Side-chain replacements in an antibody Fv directed at PqqD

The target is the pyrroloquinoline quinone biosynthesis peptide chaperone PqqD from Alphaproteobacteria: MRPERRRAFVTPASRPRLRRHVRLQFDPVRNAWALLSPERVFWPDEVSLDILRRCDGQATMGEMVSALAAEYDADEREVAADVTAFLQEWTDNLLVTL

The starting binder is an antibody Fv: VH: EVQLVQSGAEVKKPGASVKVSCKASGYTFTSAYISWVRQAPGQRLEWMGYIYPRLGYTKYNEKFTGRVTITRDTSASTAYMELSSLRSEDTAVYYCARFDYDILKNNYIYFDYWGQGTLVTVSS VL: DIQMTQSPSSLSASVGDRVTITCRASQDIFNSLNWYQQKPGKAPKLLLYYASNLASGVPSRFSGSGSGTDYTLTISSLQPEDFATYFCQQSQSTPWTFGGGTKVEIK

Predicted structure:
């Protein structure tokens, strides 16, 4: 039984990490990266994999945005909006902790 | 509704480059991926690569790495494919095609809408 | 790369006939198989996705089945507008690859 929870909000200082028992694993039979969780298996696309690999509890969201913007030669504001939306959705789905 | 409208046919000489445009309408351009697929006369369809328009992230078929560049202009809702160092075997119809993917929904990947195609003819 | 083999390469059939087209992948693609129809001078049109799901607006005479490496497109009662080339395509692993096509000619 769980008490009512406050929504955790993504900020530039957040240090996202995959939740306990959530991990990326390469599946050689499917030749694809899976995100394994206790209840489900997910199949991230290349963009999502790039974000999830950086969710190691060490990098801040701000550092991820800067790195991804440089990698894609993209506007930091747009990258920040996308990464924030992604991380917020995955935090709300209990796959990422902030 | 959803439409992908491509630029017109091109005739090129070997060694030149071609840039084909694909203008999207009827949906939010940055919400779905754009692939490029070609079909040489009498040949099967061949996937060349895709772009995620929001970030400009690309993935290429290694067969074309070094010769193909996929870009976009989000303000114009337009994707582009540029193929360089053209050869006669690059003569084909070039299509853009849309696909969507949401990992949390685990939806399937398929090309739901296609451009009308752009014939590129490479001849000396 | 995953190779896709279609058979037959062409066929002729009469209006009302049942037509079956097969597609084989060089390895398991876990039902990540799509079917397209292409008429001369036109772009491909999606018919089926994930082996058996009918795309929006596609007549119910089209159906798909299969699993693993072997997949089938069936047209239960061929209509005059069904003369076209049909392609399978796998979306399991990049590079995404297409079958060689099956040309359906109506007598």
């Amino acid at each position: 039984m769980r008490p009512e929870r406050r929504r955790a909000f993504v900020t530039p200082a957040s240090r996202p990490r995959l939740r306990r028992h959530v991990r990326l694993q390469f599946d050689p039979v499917r030749n694809a990266w899976a995100l394994l969780s206790p209840e489900r298996v997910f199949w991230p696309d290349e963009v999502s994999l790039d974000i999830l690999r950086r969710c190691d509890g060490q990098a801040t969201m701000g550092e991820m945005v800067s790195a991804l913007a440089a990698e894609y030669d993209a506007d930091e504001r747009e990258v920040a909006a996308d990464v924030t939306a992604f991380l917020q959705e995955w935090t709300d789905n209990l796959l990422v902790t902030l | 509704e959803v439409q992908l409208v491509q630029s017109g046919a091109e005739v090129k000489k070997p060694g030149a480059s071609v840039k084909v445009s694909c203008k999207a309408s009827g949906y939010t351009f940055t919400s779905a991926y754009i692939s490029w697929v070609r079909q040489a006369p009498g040949q099967r369809l061949e996937w060349m690569g895709y772009i995620y328009p929001r970030l400009g992230y690309t993935k290429y078929n290694e067969k074309f790495t070094g010769r193909v560049t996929i870009t976009r202009d989000t303000s114009a809702s337009t994707a582009y494919m540029e193929l360089s160092s053209l050869r006669s075997e690059d003569t084909a119809v070039y299509y853009c095609a849309r696909f969507d993917y949401d990992i949390l929904k685990n939806n399937y990947i398929y090309f739901d809408y296609w451009g009308q195609g752009t014939l590129v003819t490479v001849s000396s | 790369d995953i190779q896709m083999t279609q058979s037959p390469s062409s066929l002729s059939a009469s209006v009302g006939d049942r037509v079956t087209i097969t597609c084989r992948a060089s390895q398991d693609i876990f039902n990540s198989l799509n079917w397209y129809q292409q008429k001369p001078g036109k772009a491909p049109k999606l018919l089926l996705y994930y082996a058996s799901n009918l795309a929006s607006g596609v007549p119910s005479r089209f159906s798909g089945s299969g699993s693993g490496t072997d997949y089938t497109l069936t047209i239960s009662s061929l209509q005059p507008e069904d003369f076209a080339t049909y392609f399978c395509q796998q979306s399991q692993s990049t590079p995404w690859t297409f079958g060689g096509g099956t040309k359906v000619e109506i007598k």

The site joins a hydrophobic patch of the target (F42, W43, P44, W90) to a helical surface where V47, Y72 and V79 lie among the acidic E46 and D82. CDR-H3 covers the patch, CDR-H2 meets the helices, and VL touches a loop at target R30. Binder residues are labelled VH or VL and numbered sequentially along each chain. Each design is compared with the parent sequence, the best one up to that point. All structures and effects come from computation, and none has been confirmed by experiment.

1. The first replacement is D to G at VH position 112, a CDR-H3 residue with no lasting target contact. As far as binding goes, it is predicted to be beneficial, and it enters the parent sequence. The glycine also stays clear of the target, but VH Y101 gains target P44, and VH N107 meets target W43 as VH I103 leaves it. The effect is presumably indirect, through a resettled loop or less negative charge near an acidic site.

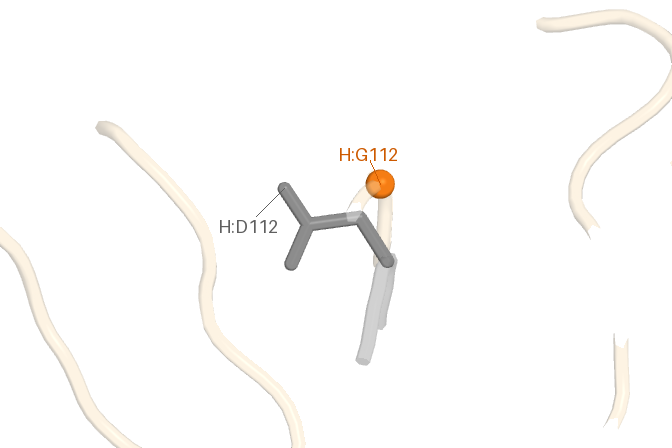
D to G at VH position 112, with no target residue near enough to draw; close-ups show old side chains in gray, new ones in orange and target residues in blue. Each close-up shows one of several predicted models, with close polar atoms joined by dashes; the discussion ignores those that don't recur across predictions.

2. In CDR-H2, VH Y57 rests against target E46, V47 and Y72. If Y to L at position 57 is engineered in, the target is expected to find the binder a looser partner, so the parent stands. Leucine keeps V47 and Y72 but loses E46, which forms a salt bridge with VH K59. The lost contact may account for the cost in this setting.

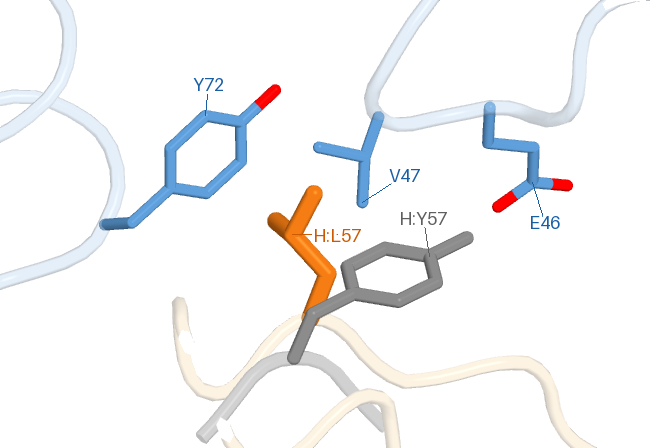
Y to L at VH position 57, with target E46, V47 and Y72.

3. VH R54, also in CDR-H2, lies against target D82 and forms a salt bridge with it. One would expect the variant with R to H at position 54 to bind far more weakly, and it is dropped. No reliable placement on the target emerges. Histidine is shorter and mostly uncharged, so it probably cannot sustain the ion pair.

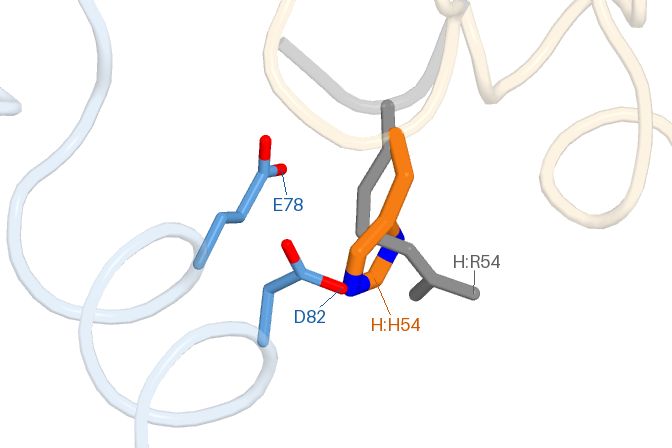
R to H at VH position 54, with target E78 and D82.

4. The next replacement is F to L at VH position 111, in CDR-H3, where the ring has no regular contact with the target. The modelled complex remains about as stable as before, and the parent is retained. Leucine is likewise out of contact, and either hydrophobic side chain seems to serve.

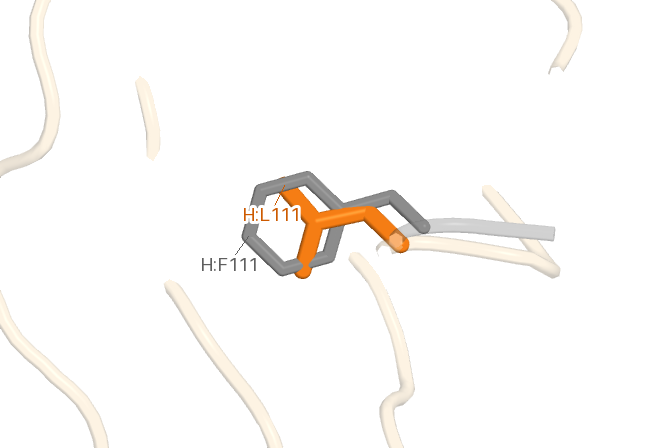
F to L at VH position 111, with no target residue close enough to show.

5. In CDR-H3, VH L104 nestles against target F42, E89, W90 and N93, while its backbone hydrogen-bonds to target R40. If the binder is given L to D at position 104, it is predicted to bind far worse, so leucine stays. The variant has no dependable binding mode. A carboxylate here would likely be costly to bury against aromatic rings and be repelled by E89.

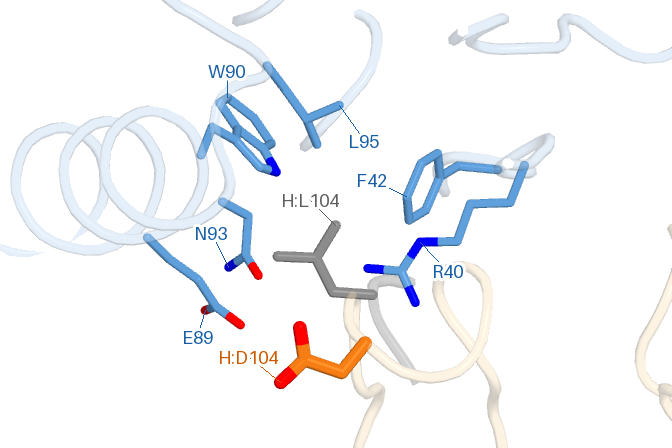
L to D at VH position 104, with target R40, F42, E89, W90, N93 and L95.

6. This design makes N to D at VH position 107, where the CDR-H3 asparagine leans on target W43. Weaker binding is computed, and the parent is kept. Aspartate only grazes W43, a loss that goes uncompensated although VH Y57 and VH K59 gain polar bonds to target E46. A charged group probably prefers water to the tryptophan surface.

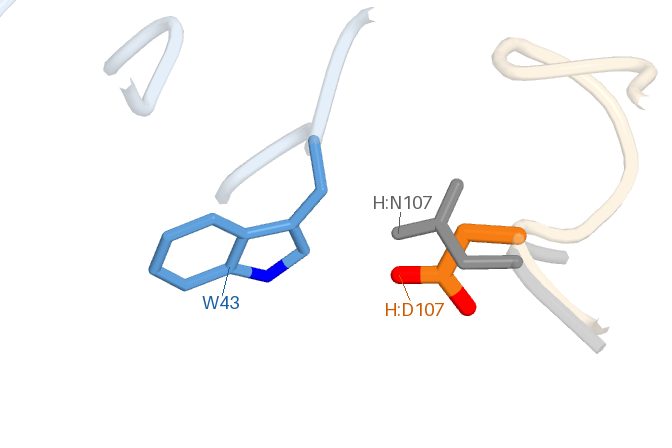
N to D at VH position 107, with target W43.

7. VH I103, in CDR-H3, touches target F42, P44 and W90. For binding, I to F at position 103 is predicted to be beneficial, and this design becomes the parent. The ring holds those contacts and extends to target L35, W43, S48 and L52. Better filling of this hydrophobic pocket apparently outweighs what the neighbours give up: VH Y101 leaves target P44, and VH L104 leaves target R40 and N93.

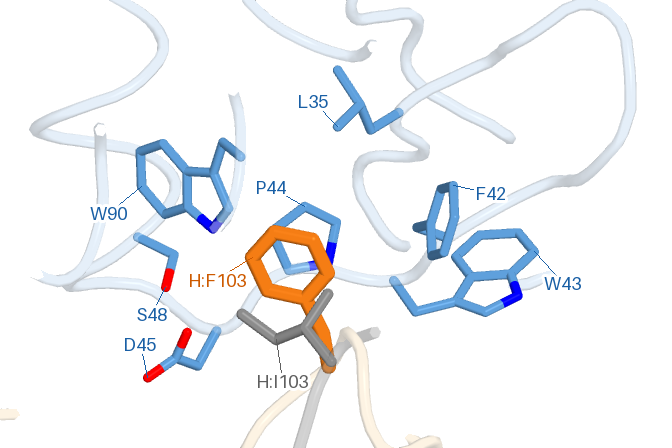
I to F at VH position 103, with target L35, F42, W43, P44, D45, S48 and W90.

8. The same ring, now spanning the pocket from target F42 to L52, undergoes F to L at VH position 103. The target is expected to find this binder a looser partner, and phenylalanine remains. Leucine reaches only target F42, P44 and W90, as isoleucine did, though VH Y101 and VH L104 pick up some contacts. Hydrophobicity alone seems insufficient without the size to fill the pocket.

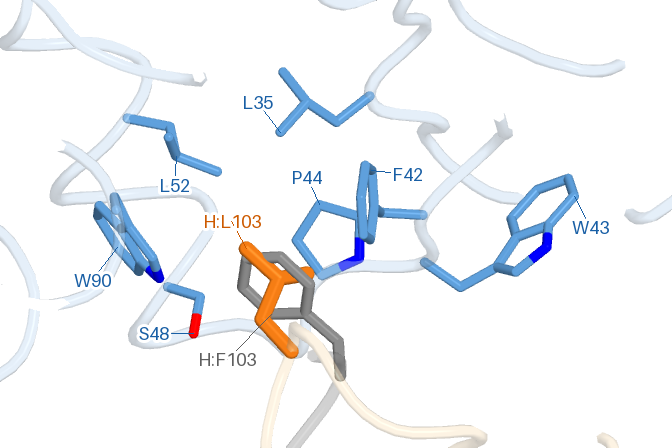
F to L at VH position 103, with target L35, F42, W43, P44, S48, L52 and W90.

9. In CDR-H1, VH T30 makes no persistent target contact. One would expect the variant with T to L at position 30 to bind about as tightly as the parent, which is left unchanged. VH L55 slips off target Y72, and the new leucine finds no partner, so its added surface presumably goes unused.

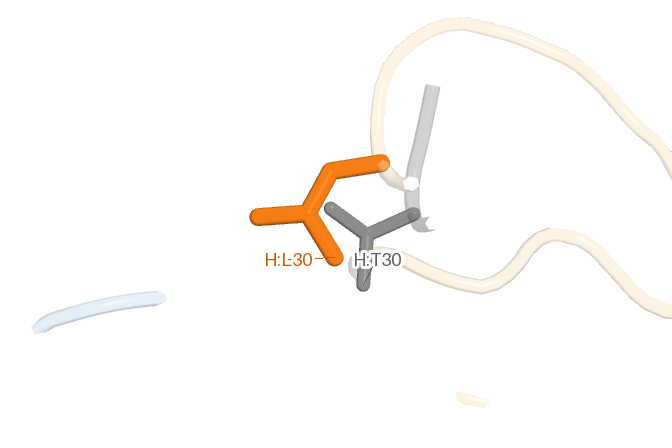
T to L at VH position 30, with no target residue within drawing range.

10. This design combines F to Y at VH position 29, a CDR-H1 residue off the interface, with Y to F at VH position 57, which touches target E46, V47 and Y72. Owing to the pair, the modelled complex strengthens, and both are carried forward. VH Y29 stays out of contact and VH F57 keeps the same partners. VH K59 gains packing and a salt bridge with target E46, and VH L104 regains target N93, while VH L55 loses target Y72. These shifts may explain the gain, but neither replacement can be credited alone.

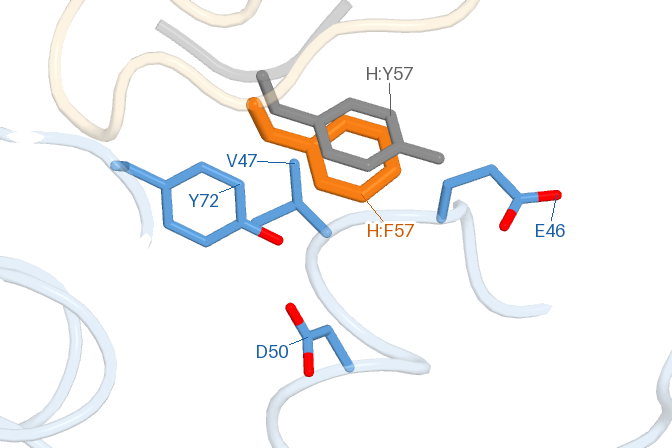
Y to F at VH position 57, with target E46, V47, D50 and Y72.

11. Next come F to Y at VH position 57, against target E46, V47 and Y72, and G to Y at VH position 112, away from the target. Given both, the binder is predicted to bind much as before, and neither is adopted. VH Y57 has the same partners and VH Y112 has no steady ones. VH L55 recovers target Y72 and VH T74 hydrogen-bonds to target E78, without evident profit. Position 112 may not need glycine specifically, although opposing effects could cancel.

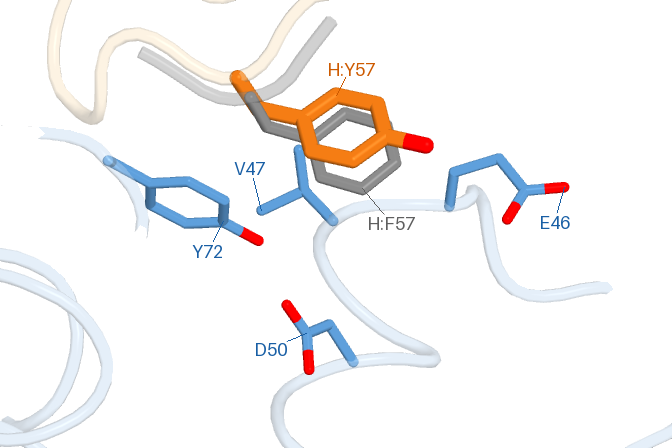
F to Y at VH position 57, with target E46, V47, D50 and Y72.

12. G to R at VH position 56, a CDR-H2 residue without steady contact, accompanies F to K at VL position 30, whose CDR-L1 ring lies on target V29 and R30. The computed result is weaker binding, so the parent stands. VH R56 reaches target Y72, but VL K30 merely brushes target R30. Lysine may be repelled by that arginine, or the CDR-H2 turn may need glycine's flexibility; this design cannot separate the two.

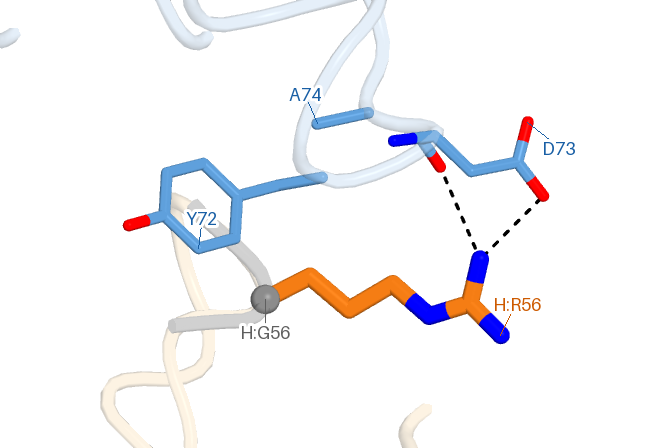
G to R at VH position 56, with target Y72, D73 and A74.

13. This design pairs Y to D at VH position 33, in CDR-H1, with Y to A at VH position 52, in CDR-H2. Both tyrosines touch target V47, and VH Y33 also hydrogen-bonds to target D45. The pair is predicted to be severely detrimental to binding and is discarded. No trustworthy arrangement of the complex is found. Uncovering V47 and setting an acid near D45 are both plausible causes.

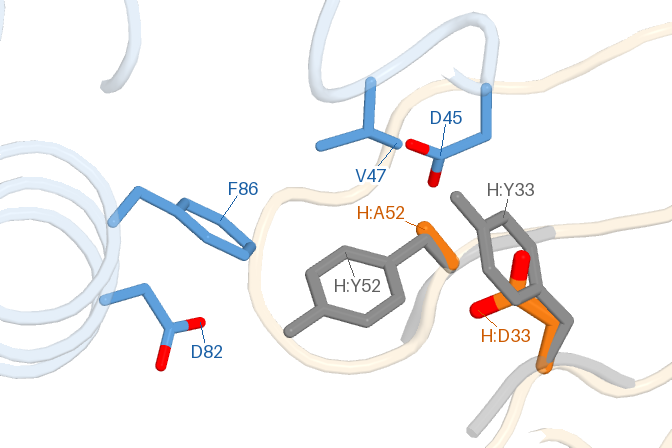
Y to D at VH position 33 and Y to A at VH position 52, overlaid on the parent's pose, with target D45, V47, D82 and F86.

14. VH F57 contacts target E46, V47 and Y72. With F to L at position 57, the target is expected to find the binder a tighter partner, and the design becomes the parent. Leucine keeps all these partners, while VH L55 gains target V47 and Y72 and VH Y33 settles against target D45. In design 2, leucine lost E46 and fared worse than tyrosine. The parent has since changed at VH positions 29 and 103, which suggests that leucine's value depends on how the surrounding loops sit.

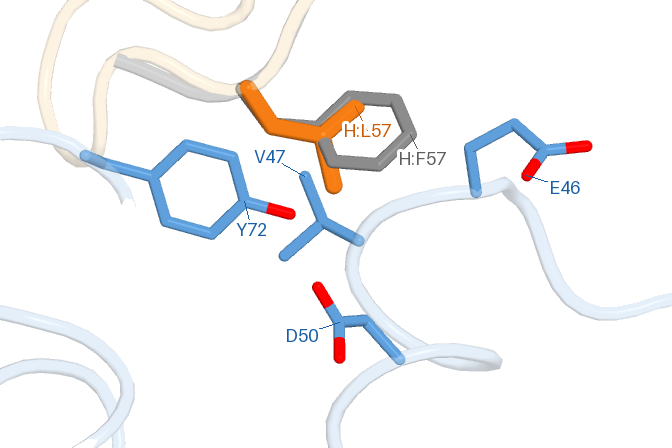
F to L at VH position 57, with target E46, V47, D50 and Y72.

15. K to R at VH position 59, the CDR-H2 salt-bridge partner of target E46, is combined with F to M at VH position 103, in the hydrophobic pocket. One would expect this variant to bind more weakly, and it is set aside. Arginine preserves the salt bridge, while methionine keeps target L35, F42, P44, L52 and W90 but misses W43 and S48. Elsewhere, VH Y101 gains target W43, VH L104 regains target R40, and VH L55 loses target Y72. Poorer pocket filling would agree with designs 7 and 8, but the arginine may contribute.

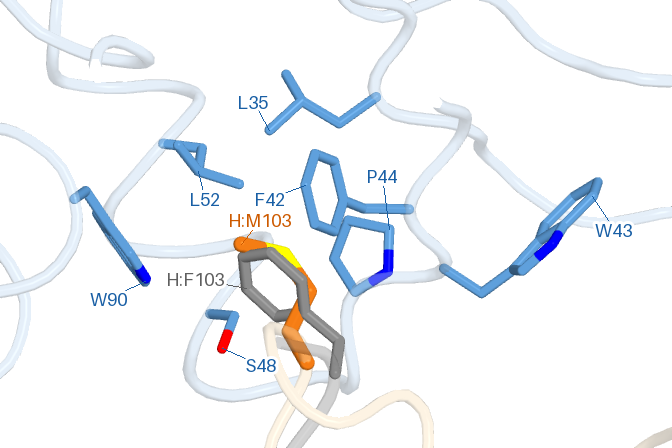
F to M at VH position 103, with target L35, F42, W43, P44, S48, L52 and W90.

The best overall is design 14, with a confidently modelled interface and far better predicted binding than the start. It carries, all in VH, F to Y at position 29, Y to L at 57, I to F at 103 and D to G at 112: VH: EVQLVQSGAEVKKPGASVKVSCKASGYTYTSAYISWVRQAPGQRLEWMGYIYPRLGLTKYNEKFTGRVTITRDTSASTAYMELSSLRSEDTAVYYCARFDYDFLKNNYIYFGYWGQGTLVTVSS VL: DIQMTQSPSSLSASVGDRVTITCRASQDIFNSLNWYQQKPGKAPKLLLYYASNLASGVPSRFSGSGSGTDYTLTISSLQPEDFATYFCQQSQSTPWTFGGGTKVEIK

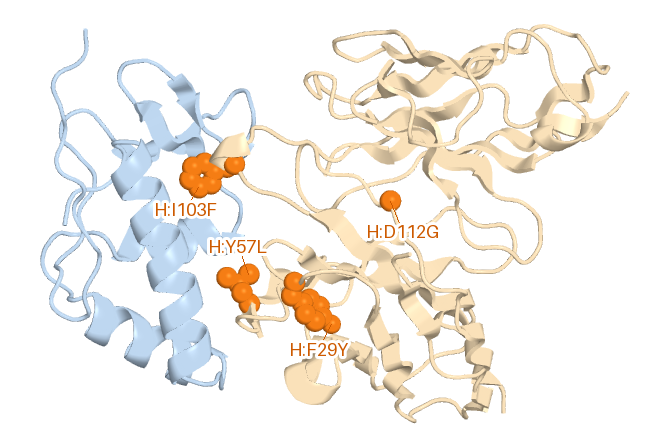
The final complex, with the target in pale blue, the binder in pale orange and side chains that differ from the start as orange spheres.

The predictions favor a hydrophobic CDR-H3 anchor: phenylalanine at VH 103 to fill the pocket around target F42 and W90, with leucine beside it at VH 104. On the acidic surface they favor arginine at VH 54 for target D82, and the best design keeps lysine at VH 59 for target E46. Target V47 is best covered by tyrosines at VH 33 and 52, tested only together, and by hydrophobic side chains at VH 55 and 57, the best choice at 57 depending on context. VL F30 remains against target R30. The predictions disfavor aspartate at VH 104, 107 and 112, histidine at VH 54, and smaller aliphatic side chains at VH 103.